An antibody Fv against a clostridial regulator of anaerobic benzoate catabolism

The binder covered a largely helical surface of an anaerobic benzoate catabolism transcriptional regulator from Clostridia. The patch took in a helix near the N-terminus, the following loop, the start of the next helix and a stretch near the C-terminus, and it mixed charged side chains with hydrophobic ones.

The target sequence was: MEYFEILGIIVCEMRKEKKMSRKTLAMETGYSSTQIGRLERGKIKNPAYKMIAEIENVLDINMRSEIENFANKSDDKIAGIYKN

The starting Fv was: VH: DVQLQESGPSLVKPSQTLSLTCSVTGDSVSRGFWSWIRKFPGNRLEYMGYVGSDGDKYYNPSLKSRISITRDTSKNQYYLDLNSVTTEDTATYYCANWGLDYWGQGTLVTVSA VL: DIVLTQSPATLSVTPGNSVSLSCRASQSVLYLLHWYQQKSHESPRLLIKYAKTRLSGIPSRFSGSGSGTDFTLSINSVETEDFGMYFCQQRTGDFVTFGGGTKLEIK

Folding the sequences together gives this model.
Amino acid sequence: MEYFEILGIIVCEMRKEKKMSRKTLAMETGYSSTQIGRLERGKIKNPAYKMIAEIENVLDINMRSEIENFANKSDDKIAGIYKN
Amino acid sequence: DVQLQESGPSLVKPSQTLSLTCSVTGDSVSRGFWSWIRKFPGNRLEYMGYVGSDGDKYYNPSLKSRISITRDTSKNQYYLDLNSVTTEDTATYYCANWGLDYWGQGTLVTVSA
Amino acid sequence: DIVLTQSPATLSVTPGNSVSLSCRASQSVLYLLHWYQQKSHESPRLLIKYAKTRLSGIPSRFSGSGSGTDFTLSINSVETEDFGMYFCQQRTGDFVTFGGGTKLEIK
Repeated sequence: MEYFEILGIIVCEMRKEKKMSRKTLAMETGYSSTQIGRLERGKIKNPAYKMIAEIENVLDINMRSEIENFANKSDDKIAGIYKN
Repeated sequence: DVQLQESGPSLVKPSQTLSLTCSVTGDSVSRGFWSWIRKFPGNRLEYMGYVGSDGDKYYNPSLKSRISITRDTSKNQYYLDLNSVTTEDTATYYCANWGLDYWGQGTLVTVSA
Repeated sequence: DIVLTQSPATLSVTPGNSVSLSCRASQSVLYLLHWYQQKSHESPRLLIKYAKTRLSGIPSRFSGSGSGTDFTLSINSVETEDFGMYFCQQRTGDFVTFGGGTKLEIK
């Protein structure tokens, strides 16, 4: 599983955990609902750091911590985002 | 705490529409995501779909052409409509929140002539 | 579609003994795997979320382990109240699927 697919799954789960619609996340981050949907489905293979940072700010999450929590629960390493 | 309760008919004839209501207390259906799940005879669970705010929704592809999940925020209720039922739709129907940590009691719906 | 395969289908155990219930996913679900108990004539009860996190009020004899594709629910020293159906459930994106269940019954 590629890191951008893992990233999309985490964004979707955390957004819904916070009871937030895709439209609301799009409005708060300044992206379109289509872009957010594509990110969540793993269709953006090299998401911009700025996009991820804005999503982190709006969702009030630490993506590094979420990916690290996943890495600690599996043998897979998510090197790209975790190392940056 | 959140509480959910299903209501609706217990018997539906083939080809009719199965319509159920979930009444929610302790939270608002105007926010978050609200699910329908069913359990067939033989203990198989099937996730049917959810409704959320701002037009967010998901329907299980196996039900896509037959299912509609809607909500009424003024009554704090959300609904399941399943069209063109057959005897294979006989199941216990549950409503539940997004996290599936709060479930209704379930209502058995039998589809028979 | 992500298929969750639970094994065994039925597990007979004498109270006081320990058991392990298996759930295997057809592709990785990360840690987004959850465990439910359902007794006769009751609604499903969430026991473990995110593979390992026990919900408040769930006895400590229940524990979850695994990630990716292979997950286990362990019950140490099974009590008579523990008999019933156990389901795993995954949620990755919009897709929510359940395992076929394991029936835990008295031997």

Binder residues are marked HC (heavy chain) or LC (light chain), unmarked residues belong to the target, and numbering is sequential along each chain. All structures were modelled, and every effect on binding was a judgment computed from the predicted interface, with nothing measured.

At the start, HC Phe33, HC Tyr50 and HC Trp98 surrounded Lys16, which formed a salt bridge with LC Asp94. Heavy-chain aspartates faced Arg15, Lys19 and the stretch from Ser21 to Thr24. The light chain covered Ile9, Glu13, Glu17 and Phe70. Each candidate was made from the best design so far and compared with it.

With arginine in place of LC Tyr31, in CDR-L1, predicted binding was stronger. The tyrosine had hydrogen-bonded to Glu66 and rested against Phe70 and Lys73. Arginine kept only the Phe70 contact, and its backbone now hydrogen-bonded to that residue's backbone. LC Leu30 gained contact with Ala71 and LC Tyr50 with Phe70, while LC Ser67 lost a hydrogen bond to the Lys73 backbone. No salt bridge appeared, so the gain may have come from a better fit around Phe70. The edit was carried forward.

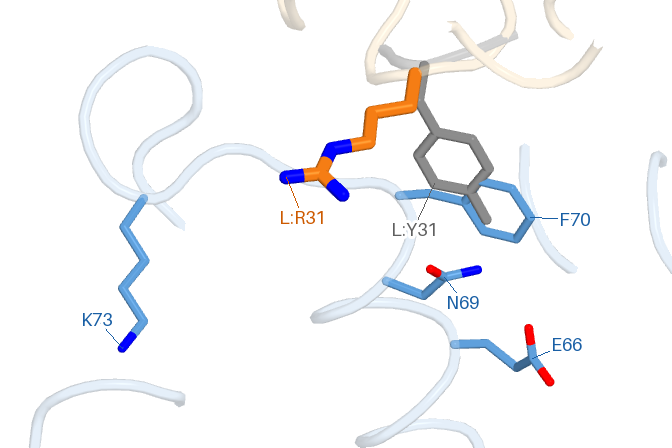
Arginine in place of LC Tyr31 with Glu66, Asn69, Phe70 and Lys73, showing the old side chain in gray, the new in orange and target residues in blue. These views use one predicted model apiece and draw its polar contacts as dashes; the text goes by what most predictions agree on, which may be fewer bonds.

Glycine in place of HC Ser53, in CDR-H2, left the ranking about level. Serine had only grazed Ser21, and glycine did the same. The hydroxyl apparently contributed little, and the serine stayed.

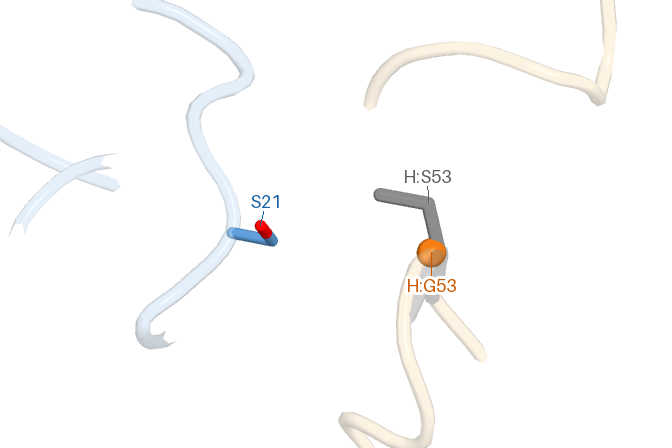
Glycine in place of HC Ser53, with Ser21.

Asparagine in place of HC Asp56, in the same loop, was computed to be unfavorable. Aspartate had formed a salt bridge with Arg15, touched Ser21 and hydrogen-bonded to the Arg22 backbone. The similarly sized amide kept everything but the salt bridge, although LC Leu30 also lost contact with Met1. The missing negative charge was the likeliest cause.

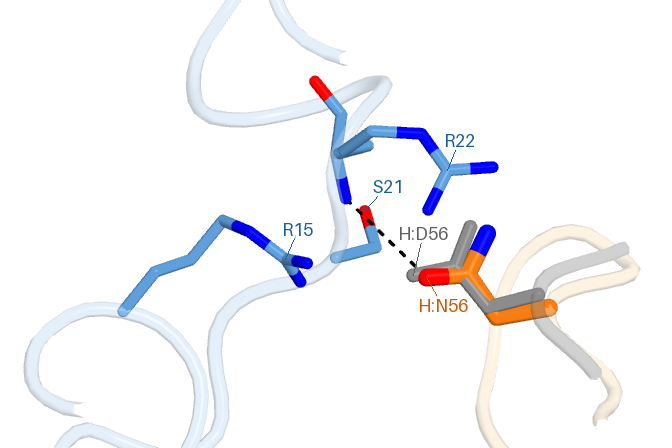
Asparagine in place of HC Asp56, with Arg15, Ser21 and Arg22.

A candidate with glutamate in place of LC Gly93, in CDR-L3, ranked lower. Glycine had lain at the fringe of Ile9, Cys12 and Lys16, whereas glutamate found no lasting partner, even with that lysine nearby. An unpaired charge or the loss of glycine's backbone freedom could have been responsible, but the contacts did not settle it.

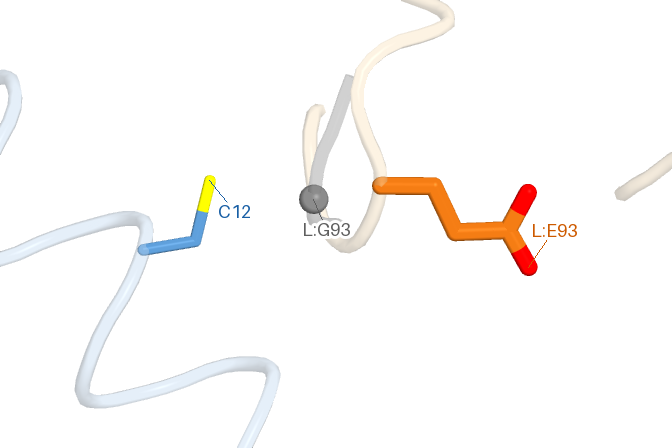
Glutamate in place of LC Gly93, with Cys12.

Proline in place of HC Tyr50, in CDR-H2, made predicted binding much weaker. The tyrosine had both lain against Lys16 and hydrogen-bonded to it, a pairing that suits lysine's long hydrocarbon stem and charged tip. With proline, the complex could not be modelled reliably. Losing that support was a plausible cause, perhaps compounded by strain in the backbone.

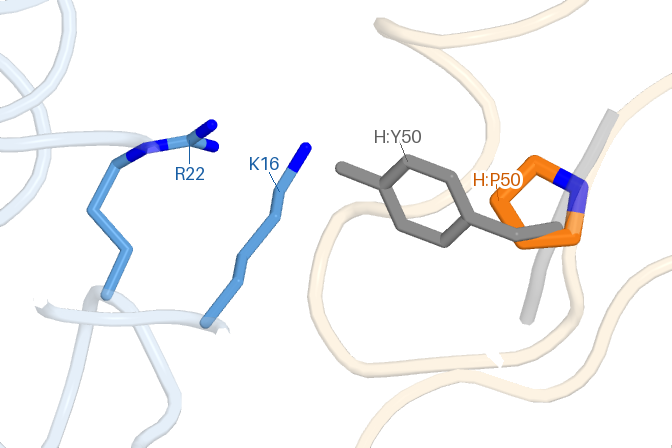
Proline in place of HC Tyr50, laid onto the earlier design's pose, with Lys16 and Arg22.

Methionine in place of HC Gly32, in CDR-H1, ranked far lower. Glycine had made only glancing contact with Lys19, and the variant had no trustworthy placement on the target. There may have been no room for a side chain here, or the loop may have needed glycine to position HC Phe33 next door.

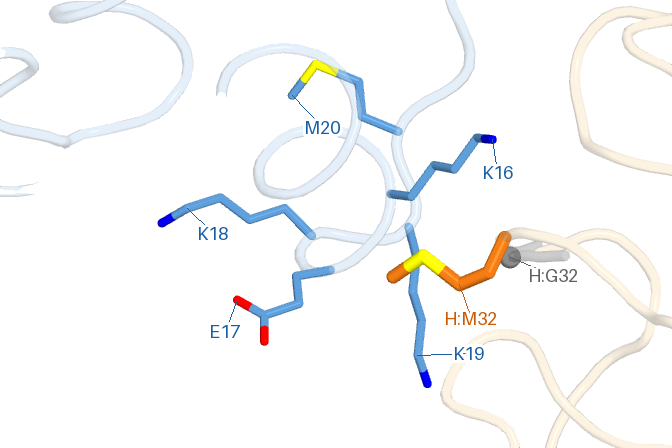
Methionine in place of HC Gly32, laid onto the earlier design's pose, with target residues Lys16 through Met20.

Histidine in place of HC Ser53, in CDR-H2, was computed to be about neutral. Where serine had brushed Ser21, the ring lay against Met20 and Ser21 and hydrogen-bonded to the Ser21 backbone. The added contacts brought no evident gain, and the edit was not kept. Taken with the glycine result, this suggested a tolerant position.

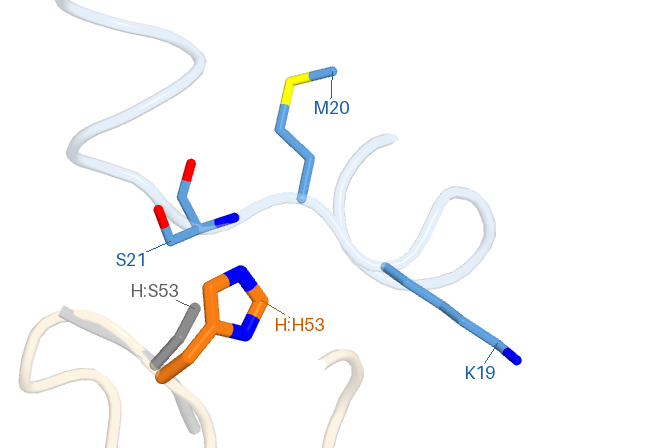
Histidine in place of HC Ser53, with Lys19, Met20 and Ser21.

With lysine in place of LC Arg91, in CDR-L3, predicted binding was essentially unchanged. Arginine had formed a salt bridge with Glu13, which lysine scarcely reached. That bridge therefore seemed dispensable, at least while a positive charge remained nearby and LC Tyr50 could still serve Glu13. Arginine was retained.

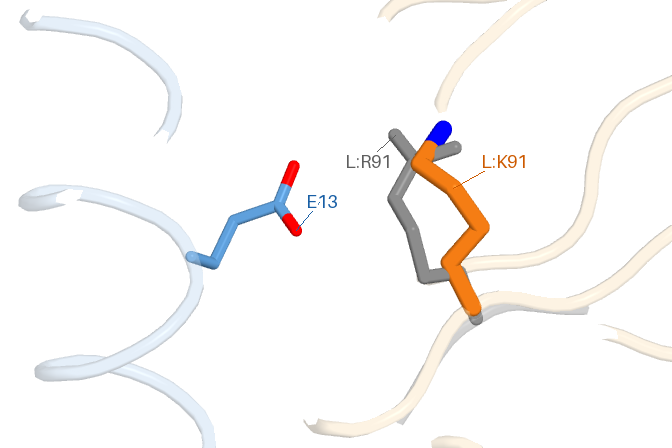
Lysine in place of LC Arg91, with Glu13.

Isoleucine in place of LC Tyr50, in CDR-L2, was computed to be strongly unfavorable. The tyrosine had hydrogen-bonded to Glu13 and Glu17 while lying against Glu13 and Phe70. The variant's position on the target was too uncertain to interpret. Isoleucine has neither a hydroxyl nor a flat ring, and probably could not satisfy this mixed acidic and aromatic site.

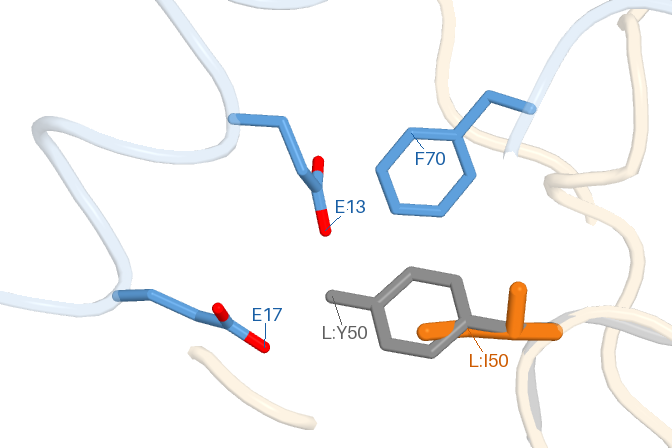
Isoleucine in place of LC Tyr50, laid onto the earlier design's pose, with Glu13, Glu17 and Phe70.

A candidate with isoleucine in place of LC Leu32, in CDR-L1, ranked about the same. Both isomers rested against Glu13 and Phe70, suggesting that nonpolar bulk mattered more here than where the side chain branched. Leucine remained.

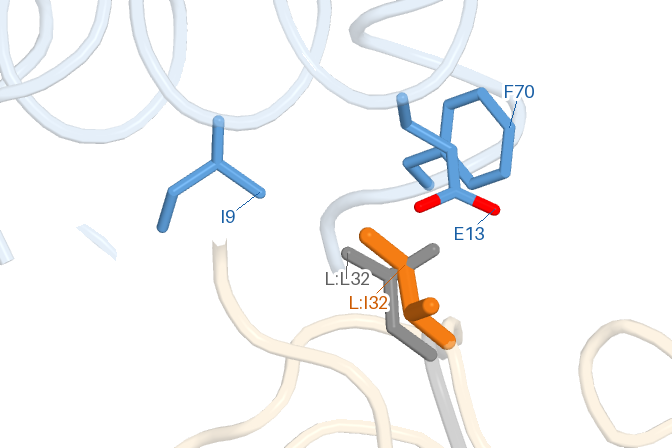
Isoleucine in place of LC Leu32, with Ile9, Glu13 and Phe70.

Histidine in place of HC Asp56, in CDR-H2, gave weaker predicted binding. The Arg15 salt bridge, the Ser21 contact and the hydrogen bond to the Arg22 backbone all disappeared, leaving a faint touch on Arg22. HC Asp54 also lost its hydrogen bond to Ser21, and LC Leu30 its contact with Met1. As with asparagine, a side chain without negative charge seemed a poor match for this basic corner.

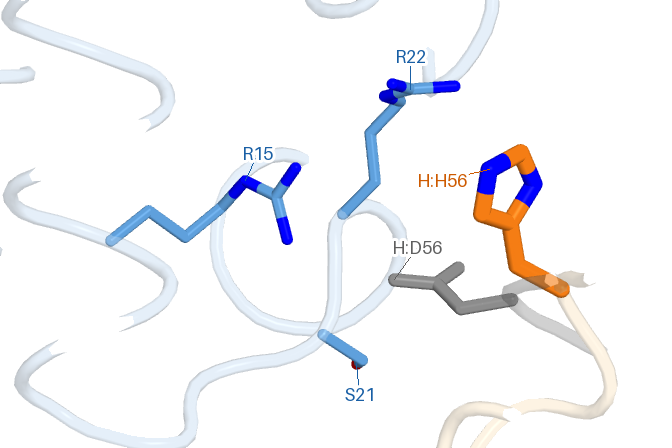
Histidine in place of HC Asp56, with Arg15, Ser21 and Arg22.

Valine in place of LC Leu30, in CDR-L1, sent the ranking sharply lower. Leucine had nestled among Met1, Ile6, Ile9, Phe70 and Ala71, a hydrophobic cluster drawn from both ends of the target. No dependable bound arrangement emerged with valine. Though also nonpolar, it is shorter and branches nearer the backbone, and it probably failed to fill the space.

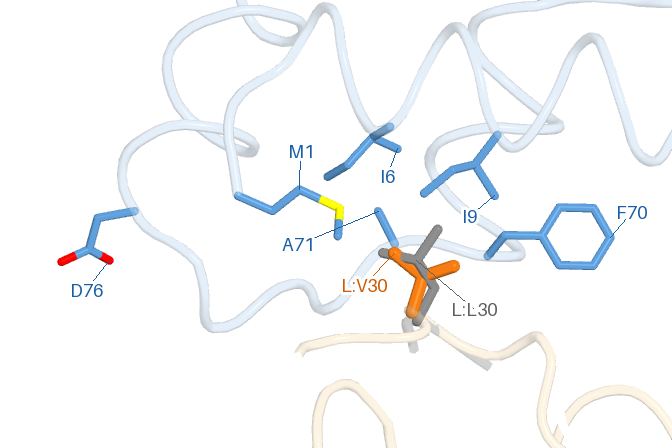
Valine in place of LC Leu30, laid onto the earlier design's pose, with Met1, Ile6, Ile9, Phe70, Ala71 and Asp76.

Serine in place of HC Tyr50, in CDR-H2, was computed to be highly unfavorable. The tyrosine's hydrogen bond and close fit with Lys16 were gone, serine made no persistent contact, and the Fv sat differently on the target. A hydroxyl alone was apparently insufficient. Since proline had also fared badly, the reach and surface of the ring were the likely requirements.

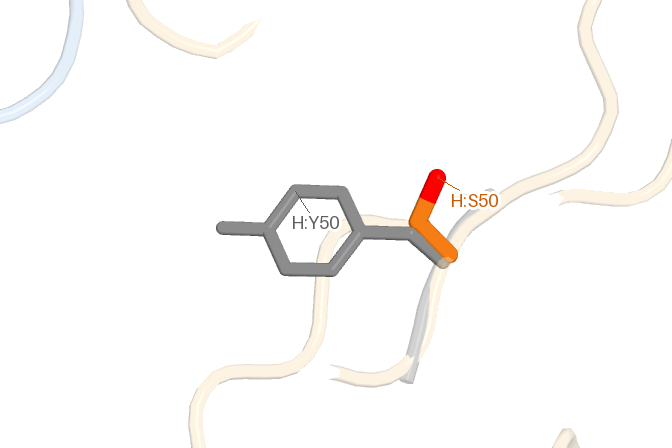
Serine in place of HC Tyr50, with the old binder laid onto the new pose and no target residue near enough to draw.

A candidate with glutamate in place of HC Asp56, in CDR-H2, ranked higher. Glutamate kept the Arg15 salt bridge and the hydrogen bond to the Arg22 backbone. It gave up Ser21, but now lay along Arg22 and formed a salt bridge with it as well. The extra methylene seemed to bring the charge within reach of both arginines, consistent with the losses seen for asparagine and histidine. This became the best design so far.

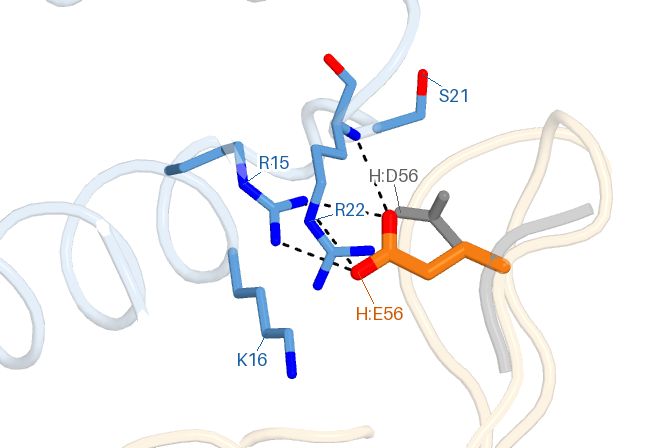
Glutamate in place of HC Asp56, with Arg15, Lys16, Ser21 and Arg22.

Isoleucine in place of LC Thr92, in CDR-L3, was computed to be favorable. Both residues lay against Ile9, and elsewhere LC Leu30 lost contact with Ala71, so no new partner explained the gain. Exchanging a hydroxyl for hydrocarbon, while keeping the branched shape, plausibly gave Ile9 a more suitable neighbor. The edit was carried forward.

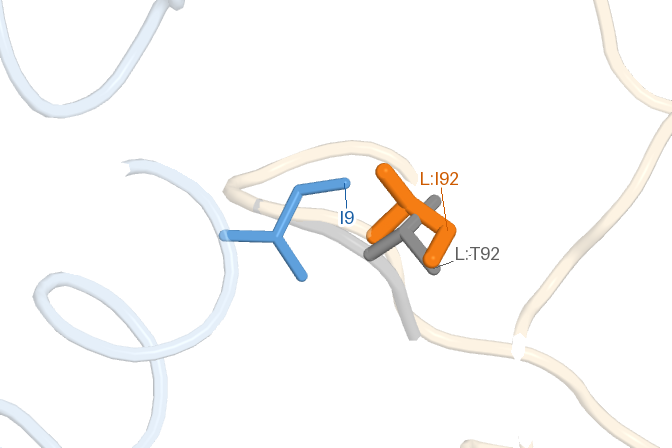
Isoleucine in place of LC Thr92, with Ile9.

With valine in place of LC Tyr50, in CDR-L2, predicted binding was far weaker. The tyrosine's contacts with Glu13, Glu17 and Phe70 vanished, and valine instead met Val58 on another part of the target. HC Trp98 lost Glu13 and Glu17, and LC Arg31 lost a hydrogen bond it had been making to the Asn69 backbone. Together with the isoleucine result, this suggested that the tyrosine helped hold the whole Fv in position.

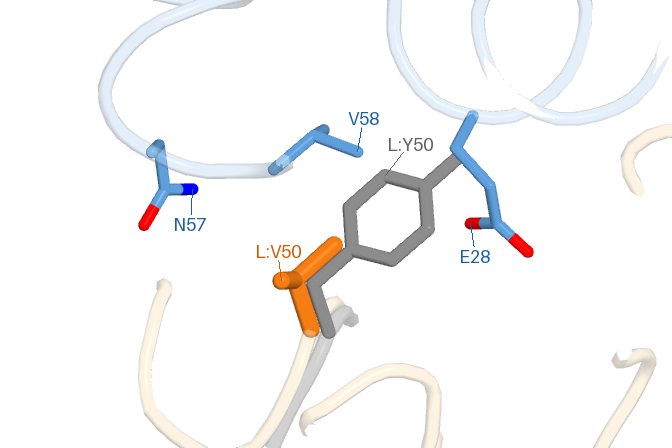
Valine in place of LC Tyr50, with the old binder laid onto the new pose and Glu28, Asn57 and Val58 drawn.

Asparagine in place of LC Leu32, in CDR-L1, ranked lower. It kept the Phe70 contact and traded leucine's nonpolar fit against Glu13 for a hydrogen bond. Meanwhile LC Tyr50 lost its hydrogen bond to Glu17 and HC Asp54 its contact with Lys23, although HC Ser53 gained contact with Ser21 and a hydrogen bond to the Lys19 backbone. Given that isoleucine had been tolerated, the new polar contacts probably did not make up for the lost hydrophobic cover.

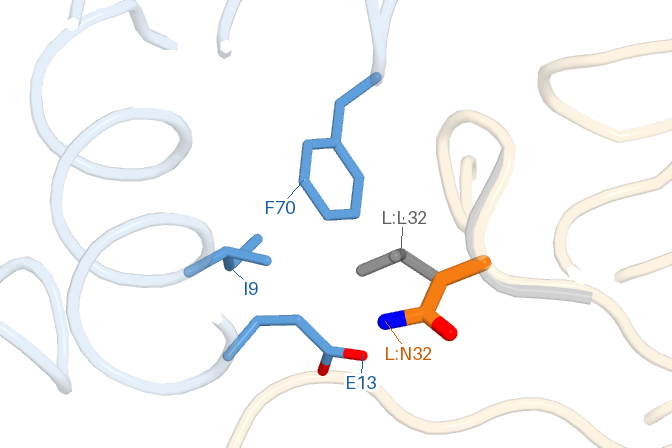
Asparagine in place of LC Leu32, with Ile9, Glu13 and Phe70.

The best design overall combined LC Arg31, HC Glu56 and LC Ile92. It ranked far higher than the starting Fv, and its interface was predicted with confidence.

Its sequence was: VH: DVQLQESGPSLVKPSQTLSLTCSVTGDSVSRGFWSWIRKFPGNRLEYMGYVGSDGEKYYNPSLKSRISITRDTSKNQYYLDLNSVTTEDTATYYCANWGLDYWGQGTLVTVSA VL: DIVLTQSPATLSVTPGNSVSLSCRASQSVLRLLHWYQQKSHESPRLLIKYAKTRLSGIPSRFSGSGSGTDFTLSINSVETEDFGMYFCQQRIGDFVTFGGGTKLEIK

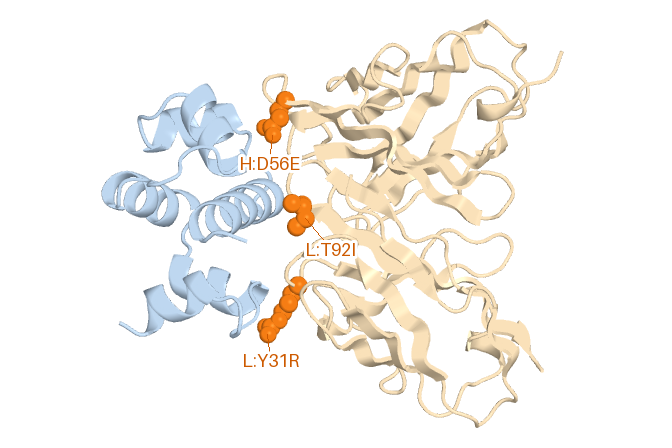
The whole final complex, with the target in pale blue, the binder in pale orange and side chains that differ from the start as orange spheres.

The predictions favored an interface anchored by tyrosine at HC position 50 against Lys16, tyrosine at LC position 50 against Glu13, Glu17 and Phe70, and leucine at LC position 30 in the hydrophobic cluster around Ile6 and Ile9. They also favored a long acidic side chain at HC 56 for Arg15 and Arg22, isoleucine at LC 92 beside Ile9, leucine or isoleucine at LC 32, and arginine over tyrosine at LC 31 beside Asn69 and Phe70. HC 53 tolerated small and large residues, and LC 91 accepted lysine. HC Phe33, HC Trp98 and the aspartates at HC 27, HC 54 and LC 94 kept their partners in the final model, but their importance went untested.

The changes computed to be unfavorable were replacing either anchoring tyrosine with a smaller nonaromatic residue, shortening LC Leu30, removing the charge at HC 56, putting a polar amide at LC 32, and building a long side chain onto HC Gly32 or LC Gly93.